# A minibinder against a HigB family toxin

The starting design was a 79-residue minibinder that laid three helices against its target, a type II toxin-antitoxin system HigB family toxin from Bacteroidota.

Target sequence: MKKSFMRVIKIKTLRDYWEREPNAKVGLQLWYKKIISRRWANSNEVIENFPGADTVGNNRIVFNIRRNDYRLIVKFQYEIQTCYVRFIDTHKEYDKIKDASTI

Starting design: NLQQLEEKLADLREYGRKAMEEGREYAAEVEELIRTRGFSEGLKRDSRASIRDYYADVIENQRELPEVEQQVAEARQQQ

Predicted structure:
Amino acid sequence: MKKSFMRVIKIKTLRDYWEREPNAKVGLQLWYKKIISRRWANSNEVIENFPGADTVGNNRIVFNIRRNDYRLIVKFQYEIQTCYVRFIDTHKEYDKIKDASTI
Amino acid sequence: NLQQLEEKLADLREYGRKAMEEGREYAAEVEELIRTRGFSEGLKRDSRASIRDYYADVIENQRELPEVEQQVAEARQQQ
Repeated sequence: MKKSFMRVIKIKTLRDYWEREPNAKVGLQLWYKKIISRRWANSNEVIENFPGADTVGNNRIVFNIRRNDYRLIVKFQYEIQTCYVRFIDTHKEYDKIKDASTI
Repeated sequence: NLQQLEEKLADLREYGRKAMEEGREYAAEVEELIRTRGFSEGLKRDSRASIRDYYADVIENQRELPEVEQQVAEARQQQ
């Protein structure tokens, strides 16, 4: 039985952002390539492989992109190896979020 | 600029090429998991919604493709 690697919904969300914010492009592309390169069993495994990443509740992980410049929130559904882009913006915009688990 | 447009075109084409085969495999894998694992009713709904979201993403990607192809062609003529 074939087992799929992690899928990201939607890559267009990331592409639209880095077309507006070119400084985020390389970091987002590196994140994308790494996340789709394998299956991920759980959030601990993901966090161990992404420096500065942390859980924020409700199956969401926040990632640091280009050091501390940008924040990426992704919701994971490990049972079907799928994740959803929920938020991508500067750390300043991220700091305005009251409850990241609801994004 | 032309280089950014060409990169975007290549990305859209590569995504589109893979999406049909991968979509059928994805849907089959998810439905097999639903049949064989003890998914809650909520997880079943969420898993099936993810299949729909995948195909919606594919459709959106394919709608953008002709516009980007035209933009590349126009930019190349200006060079």

On helix 1, binder Glu7 and Lys8 formed salt bridges with target Lys25 and Glu19. Helix 2 rested on target Arg7 and Ile80. Helix 3 crossed the target's strands at Gln77, Tyr84 and Ile9, then presented acidic side chains to its Lys10 and Lys12. All structures and outcomes here were predicted by computation, and none was checked in the laboratory.

Variant 1. A19G removed the methyl group of a binder alanine in helix 2 that had no persistent target contact. Predicted binding was essentially unchanged, and the starting design remained the baseline. Glycine made no lasting contact either, suggesting that the methyl group mattered little.

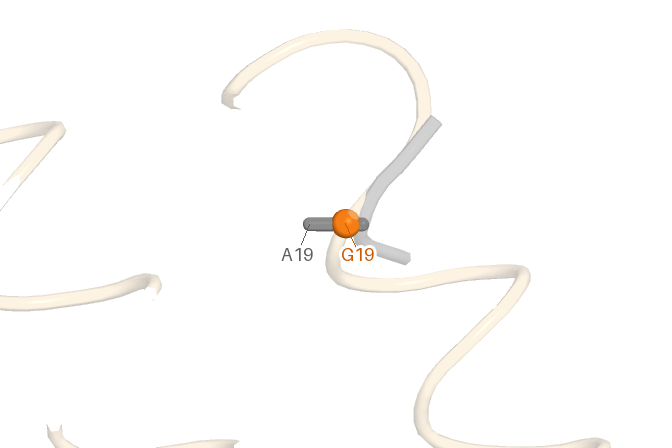
The A19G site, with no target residue near enough to draw; close-ups show the old side chain in gray, the new in orange and target residues in blue. Each close-up shows one of several predicted models, with close polar atoms joined by dashes; the description keeps to bonds found in a majority of the models.

Variant 2. Y26F took the hydroxyl off a helix 2 tyrosine that lay against target Arg7 and hydrogen-bonded to Thr82. Predicted affinity increased, making this the baseline. Phe26 gave up the hydrogen bond but touched both Arg7 and Ile80, while binder Glu29 gained a salt bridge to target Arg7. The site probably suited a nonpolar ring better.

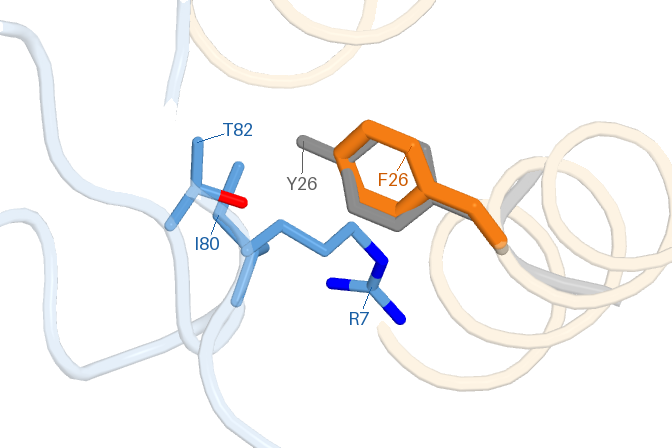
Y26F with target Arg7, Ile80 and Thr82.

Variant 3. F26Q exchanged that ring, which touched target Arg7 and Ile80, for a flexible amide. Predicted binding was greatly reduced, so Phe26 stayed. Glutamine restored the bond to Thr82 but lost Ile80, and binder Ser50 lost its hydrogen bonds to the target. Hydrophobic packing appeared to be worth more here than bonding to Thr82.

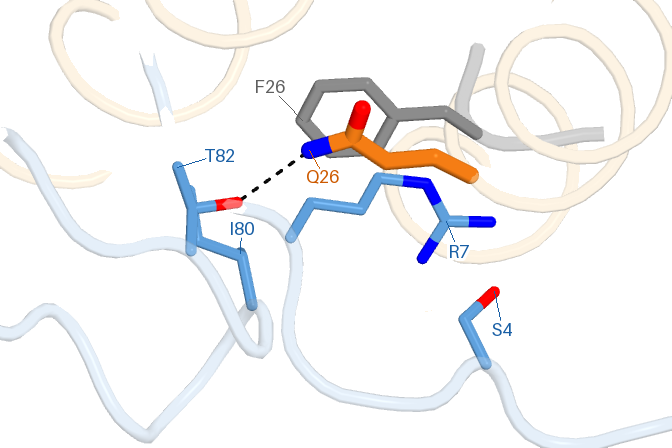
F26Q with target Ser4, Arg7, Ile80 and Thr82.

Variant 4. In helix 3, D53V replaced an aspartate that contacted target Ile9 and hydrogen-bonded to Tyr84. Predicted affinity decreased sharply, and the replacement was dropped. Valine kept only Ile9, and binder Ser50 lost its bond to target Gln77. The carboxylate probably supported a polar network that valine could not join.

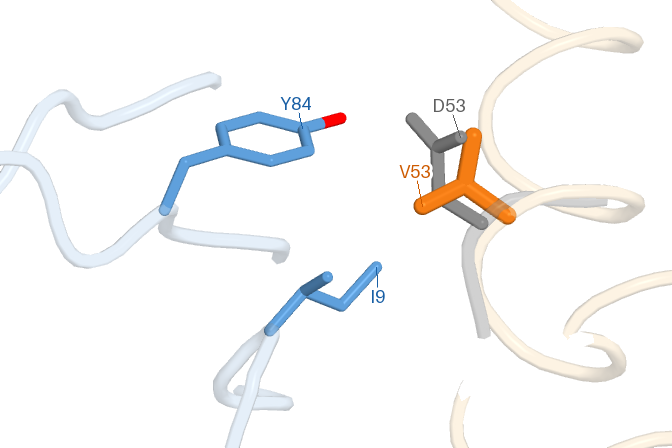
D53V beside target Ile9 and Tyr84.

Variant 5. E7W put tryptophan in place of the helix 1 glutamate paired with target Lys25. Predicted binding was much reduced, and the baseline stood. Trp7 found no stable partner, and the neighboring bridge from binder Lys8 to target Glu19 also disappeared, suggesting that charge pairing helped seat this helix.

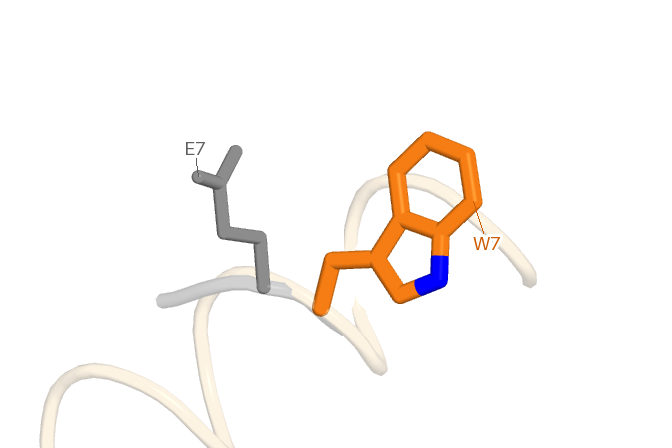
E7W, with the old binder laid onto the new pose and no target residue near enough to draw.

Variant 6. N61K changed a helix 3 asparagine that, in the baseline, hydrogen-bonded to target Arg15. A large decrease in predicted affinity ruled it out. The binder could no longer be placed reliably on the target, so new contacts could not be read. Repulsion from target Arg15 and Lys12 was a plausible cause.

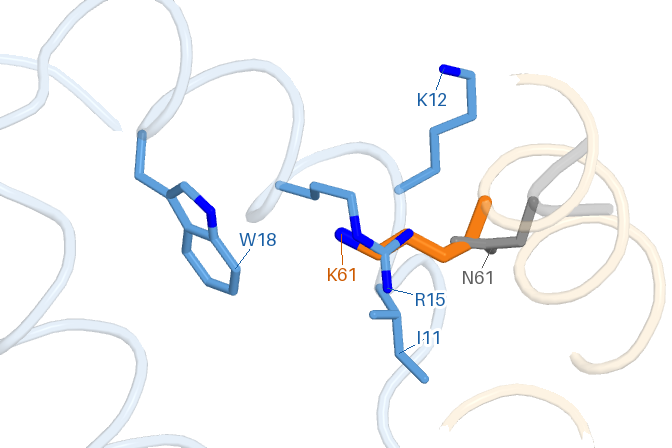
N61K laid onto the earlier design's pose, with target Ile11, Lys12, Arg15 and Trp18.

Variant 7. K8E reversed the charge of the helix 1 lysine that bridged to target Glu19. Predicted binding was severely reduced, and Lys8 was retained. The binder's position on the target was again uncertain, perhaps because an attractive pair had become two opposed carboxylates.

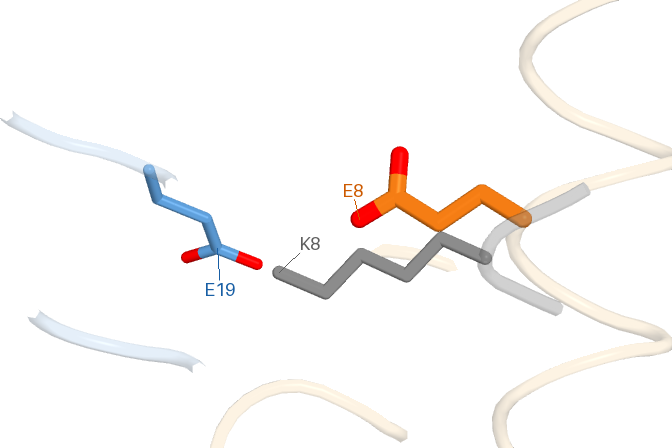
K8E laid onto the earlier design's pose, with target Glu19.

Variant 8. S47F enlarged a helix 3 serine that touched target Ile80. Predicted binding improved, and the replacement joined Y26F in the baseline. The ring lay against both Glu79 and Ile80, and binder Leu33 and Phe39 also met target Glu79. Fuller coverage of this target loop apparently outweighed the hydrogen bonds lost by binder Asp57 and Asn61.

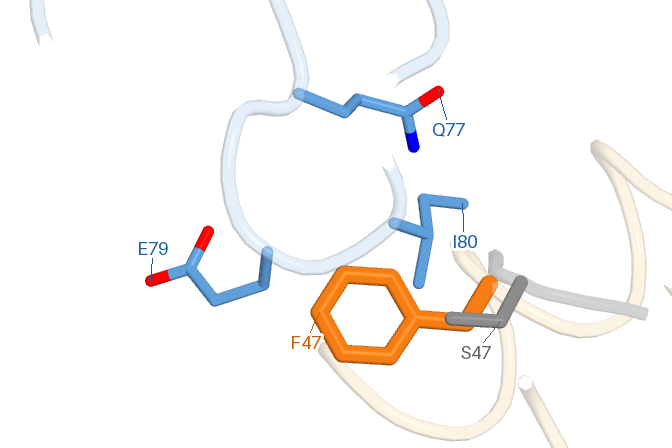
S47F with target Gln77, Glu79 and Ile80.

Variant 9. E64N shortened and neutralized the helix 3 glutamate paired with target Lys12. Predicted affinity decreased, so Glu64 stayed. Asparagine made no sustained contact, and the salt bridges of binder Glu7 and Lys8 were lost too. It probably lacked the reach and charge to hold Lys12.

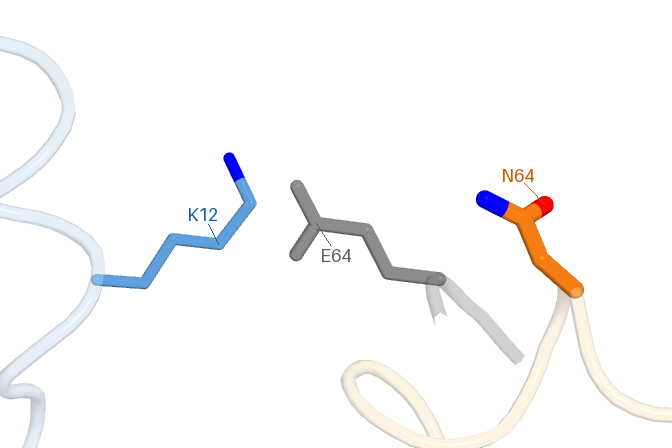
E64N beside target Lys12.

Variant 10. F47D placed a carboxylate where the binder's ring covered target Glu79 and Ile80. Predicted binding was strongly reduced, and Phe47 was kept. Aspartate hydrogen-bonded to target Gln77 instead, while binder Val30 and Phe39 lost their hold on the loop. Lost nonpolar packing, possibly with repulsion from Glu79, would explain the result.

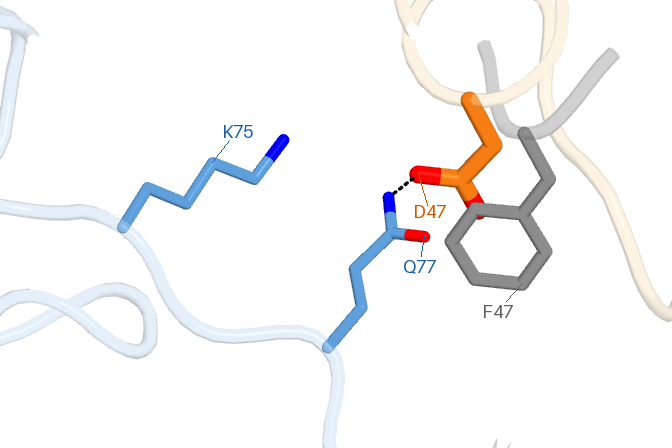
F47D with target Lys75 and Gln77, the old binder laid onto the new pose.

Variant 11. Y54W introduced a larger ring at a helix 3 tyrosine that rested on target Arg7. Predicted affinity decreased, leaving the baseline as it was. Tryptophan touched both Arg7 and Ile9, but binder Glu7, Lys8 and Glu64 lost their salt bridges. The extra bulk may have shifted the binder at the expense of distant contacts.

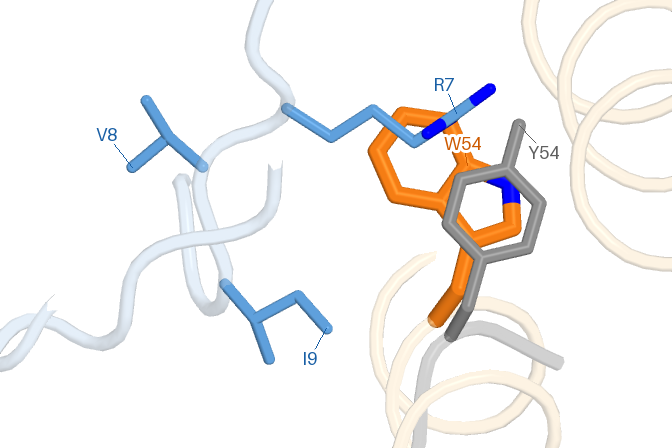
Y54W with target Arg7, Val8 and Ile9.

Variant 12. S50Y replaced the helix 3 serine that hydrogen-bonded to target Gln77 and Tyr84. Predicted binding was greatly reduced, and serine remained. No trustworthy arrangement of the complex emerged. Tyrosine was probably too large for a site where a short side chain reached both partners.

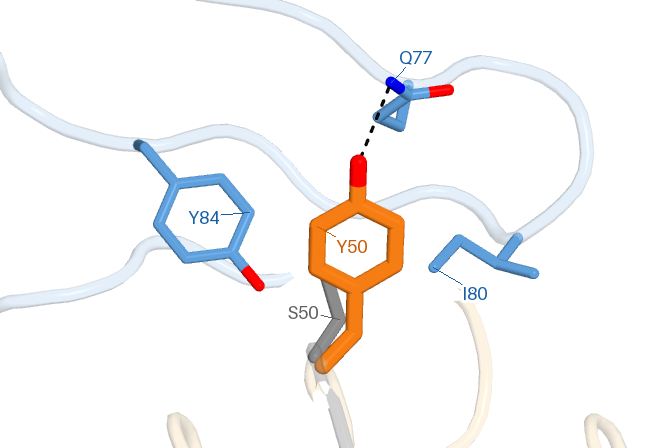
S50Y with target Gln77, Ile80 and Tyr84.

Variant 13. K18G removed a lysine side chain with no regular target contact from the loop between binder helices 1 and 2. Predicted affinity increased, and this became the baseline. Glycine made no steady contact itself, but binder Asp11 took over target Lys25 from Glu7 and hydrogen-bonded to target Trp18, while binder Leu12 met target Arg15. A more permissive turn may have let helix 1 settle differently.

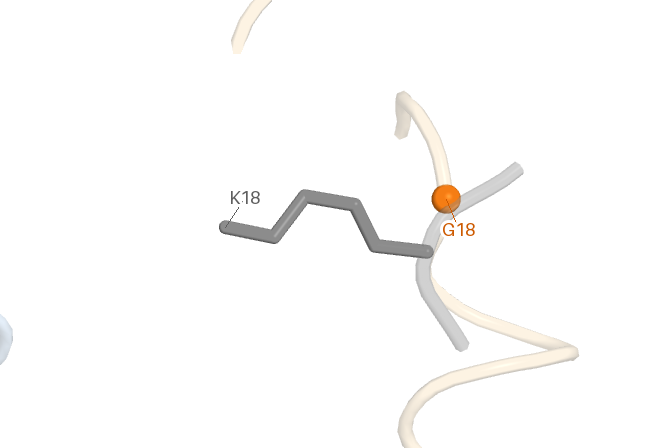
The K18G site, with no target residue near enough to draw.

Variant 14. E32Q neutralized a helix 2 glutamate that had no consistent partner on the target. Predicted binding was about the same, and the replacement was not carried forward. Gln32 touched target Met1, a contact at the chain's end that seemed to add little.

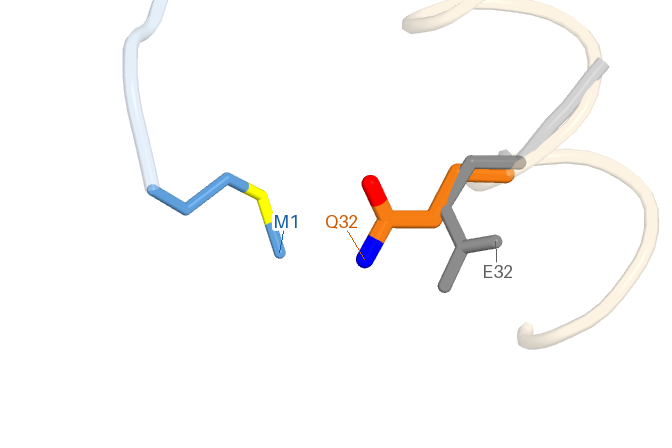
E32Q beside target Met1.

Variant 15. G23A added a methyl group at a helix 2 glycine with no lasting target contact. With predicted binding effectively unchanged, the baseline was kept. Alanine did not engage the target either, and its usual preference for helices brought no evident benefit.

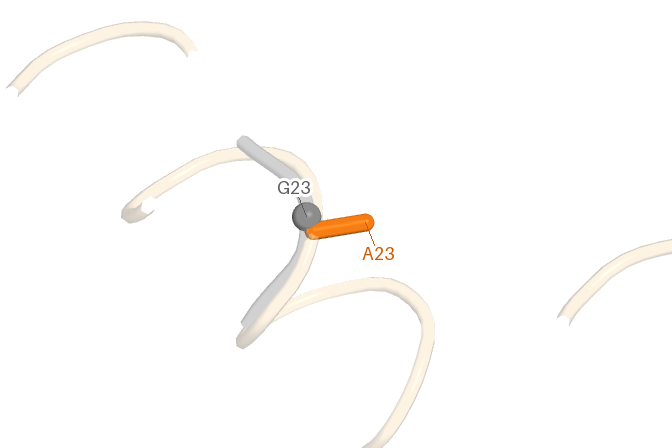
The G23A site, with no target residue near enough to draw.

Variant 16. E14W replaced a helix 1 glutamate that only grazed target Lys33. Predicted binding was reduced, so Glu14 stayed. Tryptophan lay against Lys33, but binder Glu22 lost its packing with target Arg7, and binder Glu60 its bridge to target Lys10. The local gain apparently cost more elsewhere.

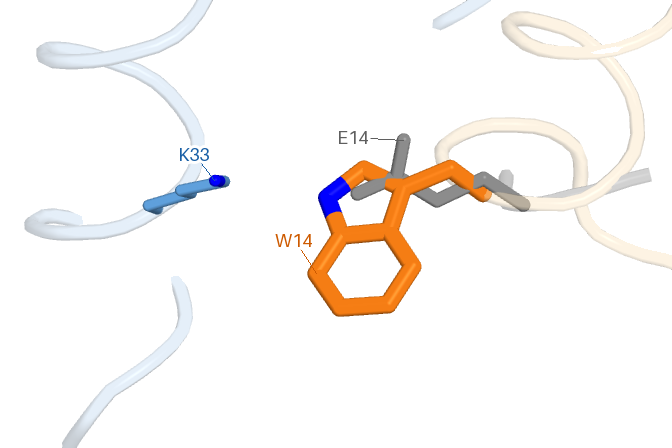
E14W beside target Lys33.

The best design was variant 13, which combined Y26F, S47F and K18G. Its predicted binding was greatly improved over the start, and its interface was modelled with confidence.

Final design: NLQQLEEKLADLREYGRGAMEEGREFAAEVEELIRTRGFSEGLKRDFRASIRDYYADVIENQRELPEVEQQVAEARQQQ

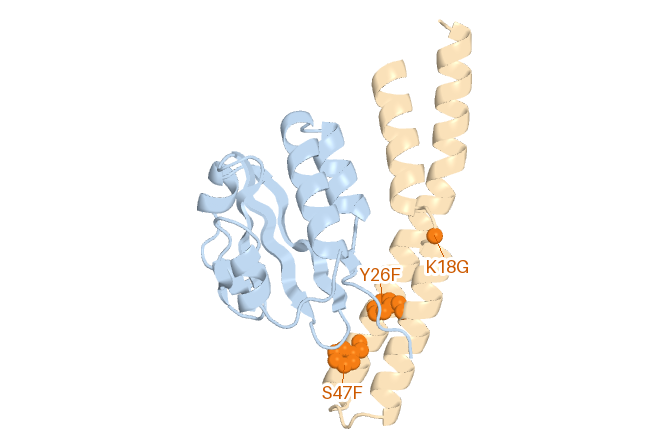
The whole final complex, with the target in pale blue, the binder in pale orange and side chains that differ from the start as orange spheres.

Against this target, the predictions favored nonpolar rings at binder positions 26 and 47, covering target Ile80 along with Arg7 and Glu79. Nearby, they favored short polar side chains: binder Ser50 for target Gln77 and Tyr84, and binder Asp53 for the same tyrosine. The target's helices called for complementary partners, with binder Lys8 facing Glu19, a helix 1 acid facing Lys25, binder Glu64 facing Lys12 and binder Asn61 facing Arg15. Glycine at binder position 18 seemed to help indirectly. The predictions argued against placing like charges together, giving up those polar partners, or putting glutamine at binder position 26 or aspartate at 47. They also disfavored added aromatic bulk at binder positions 7, 14, 50 and 54, even where it made a new local contact.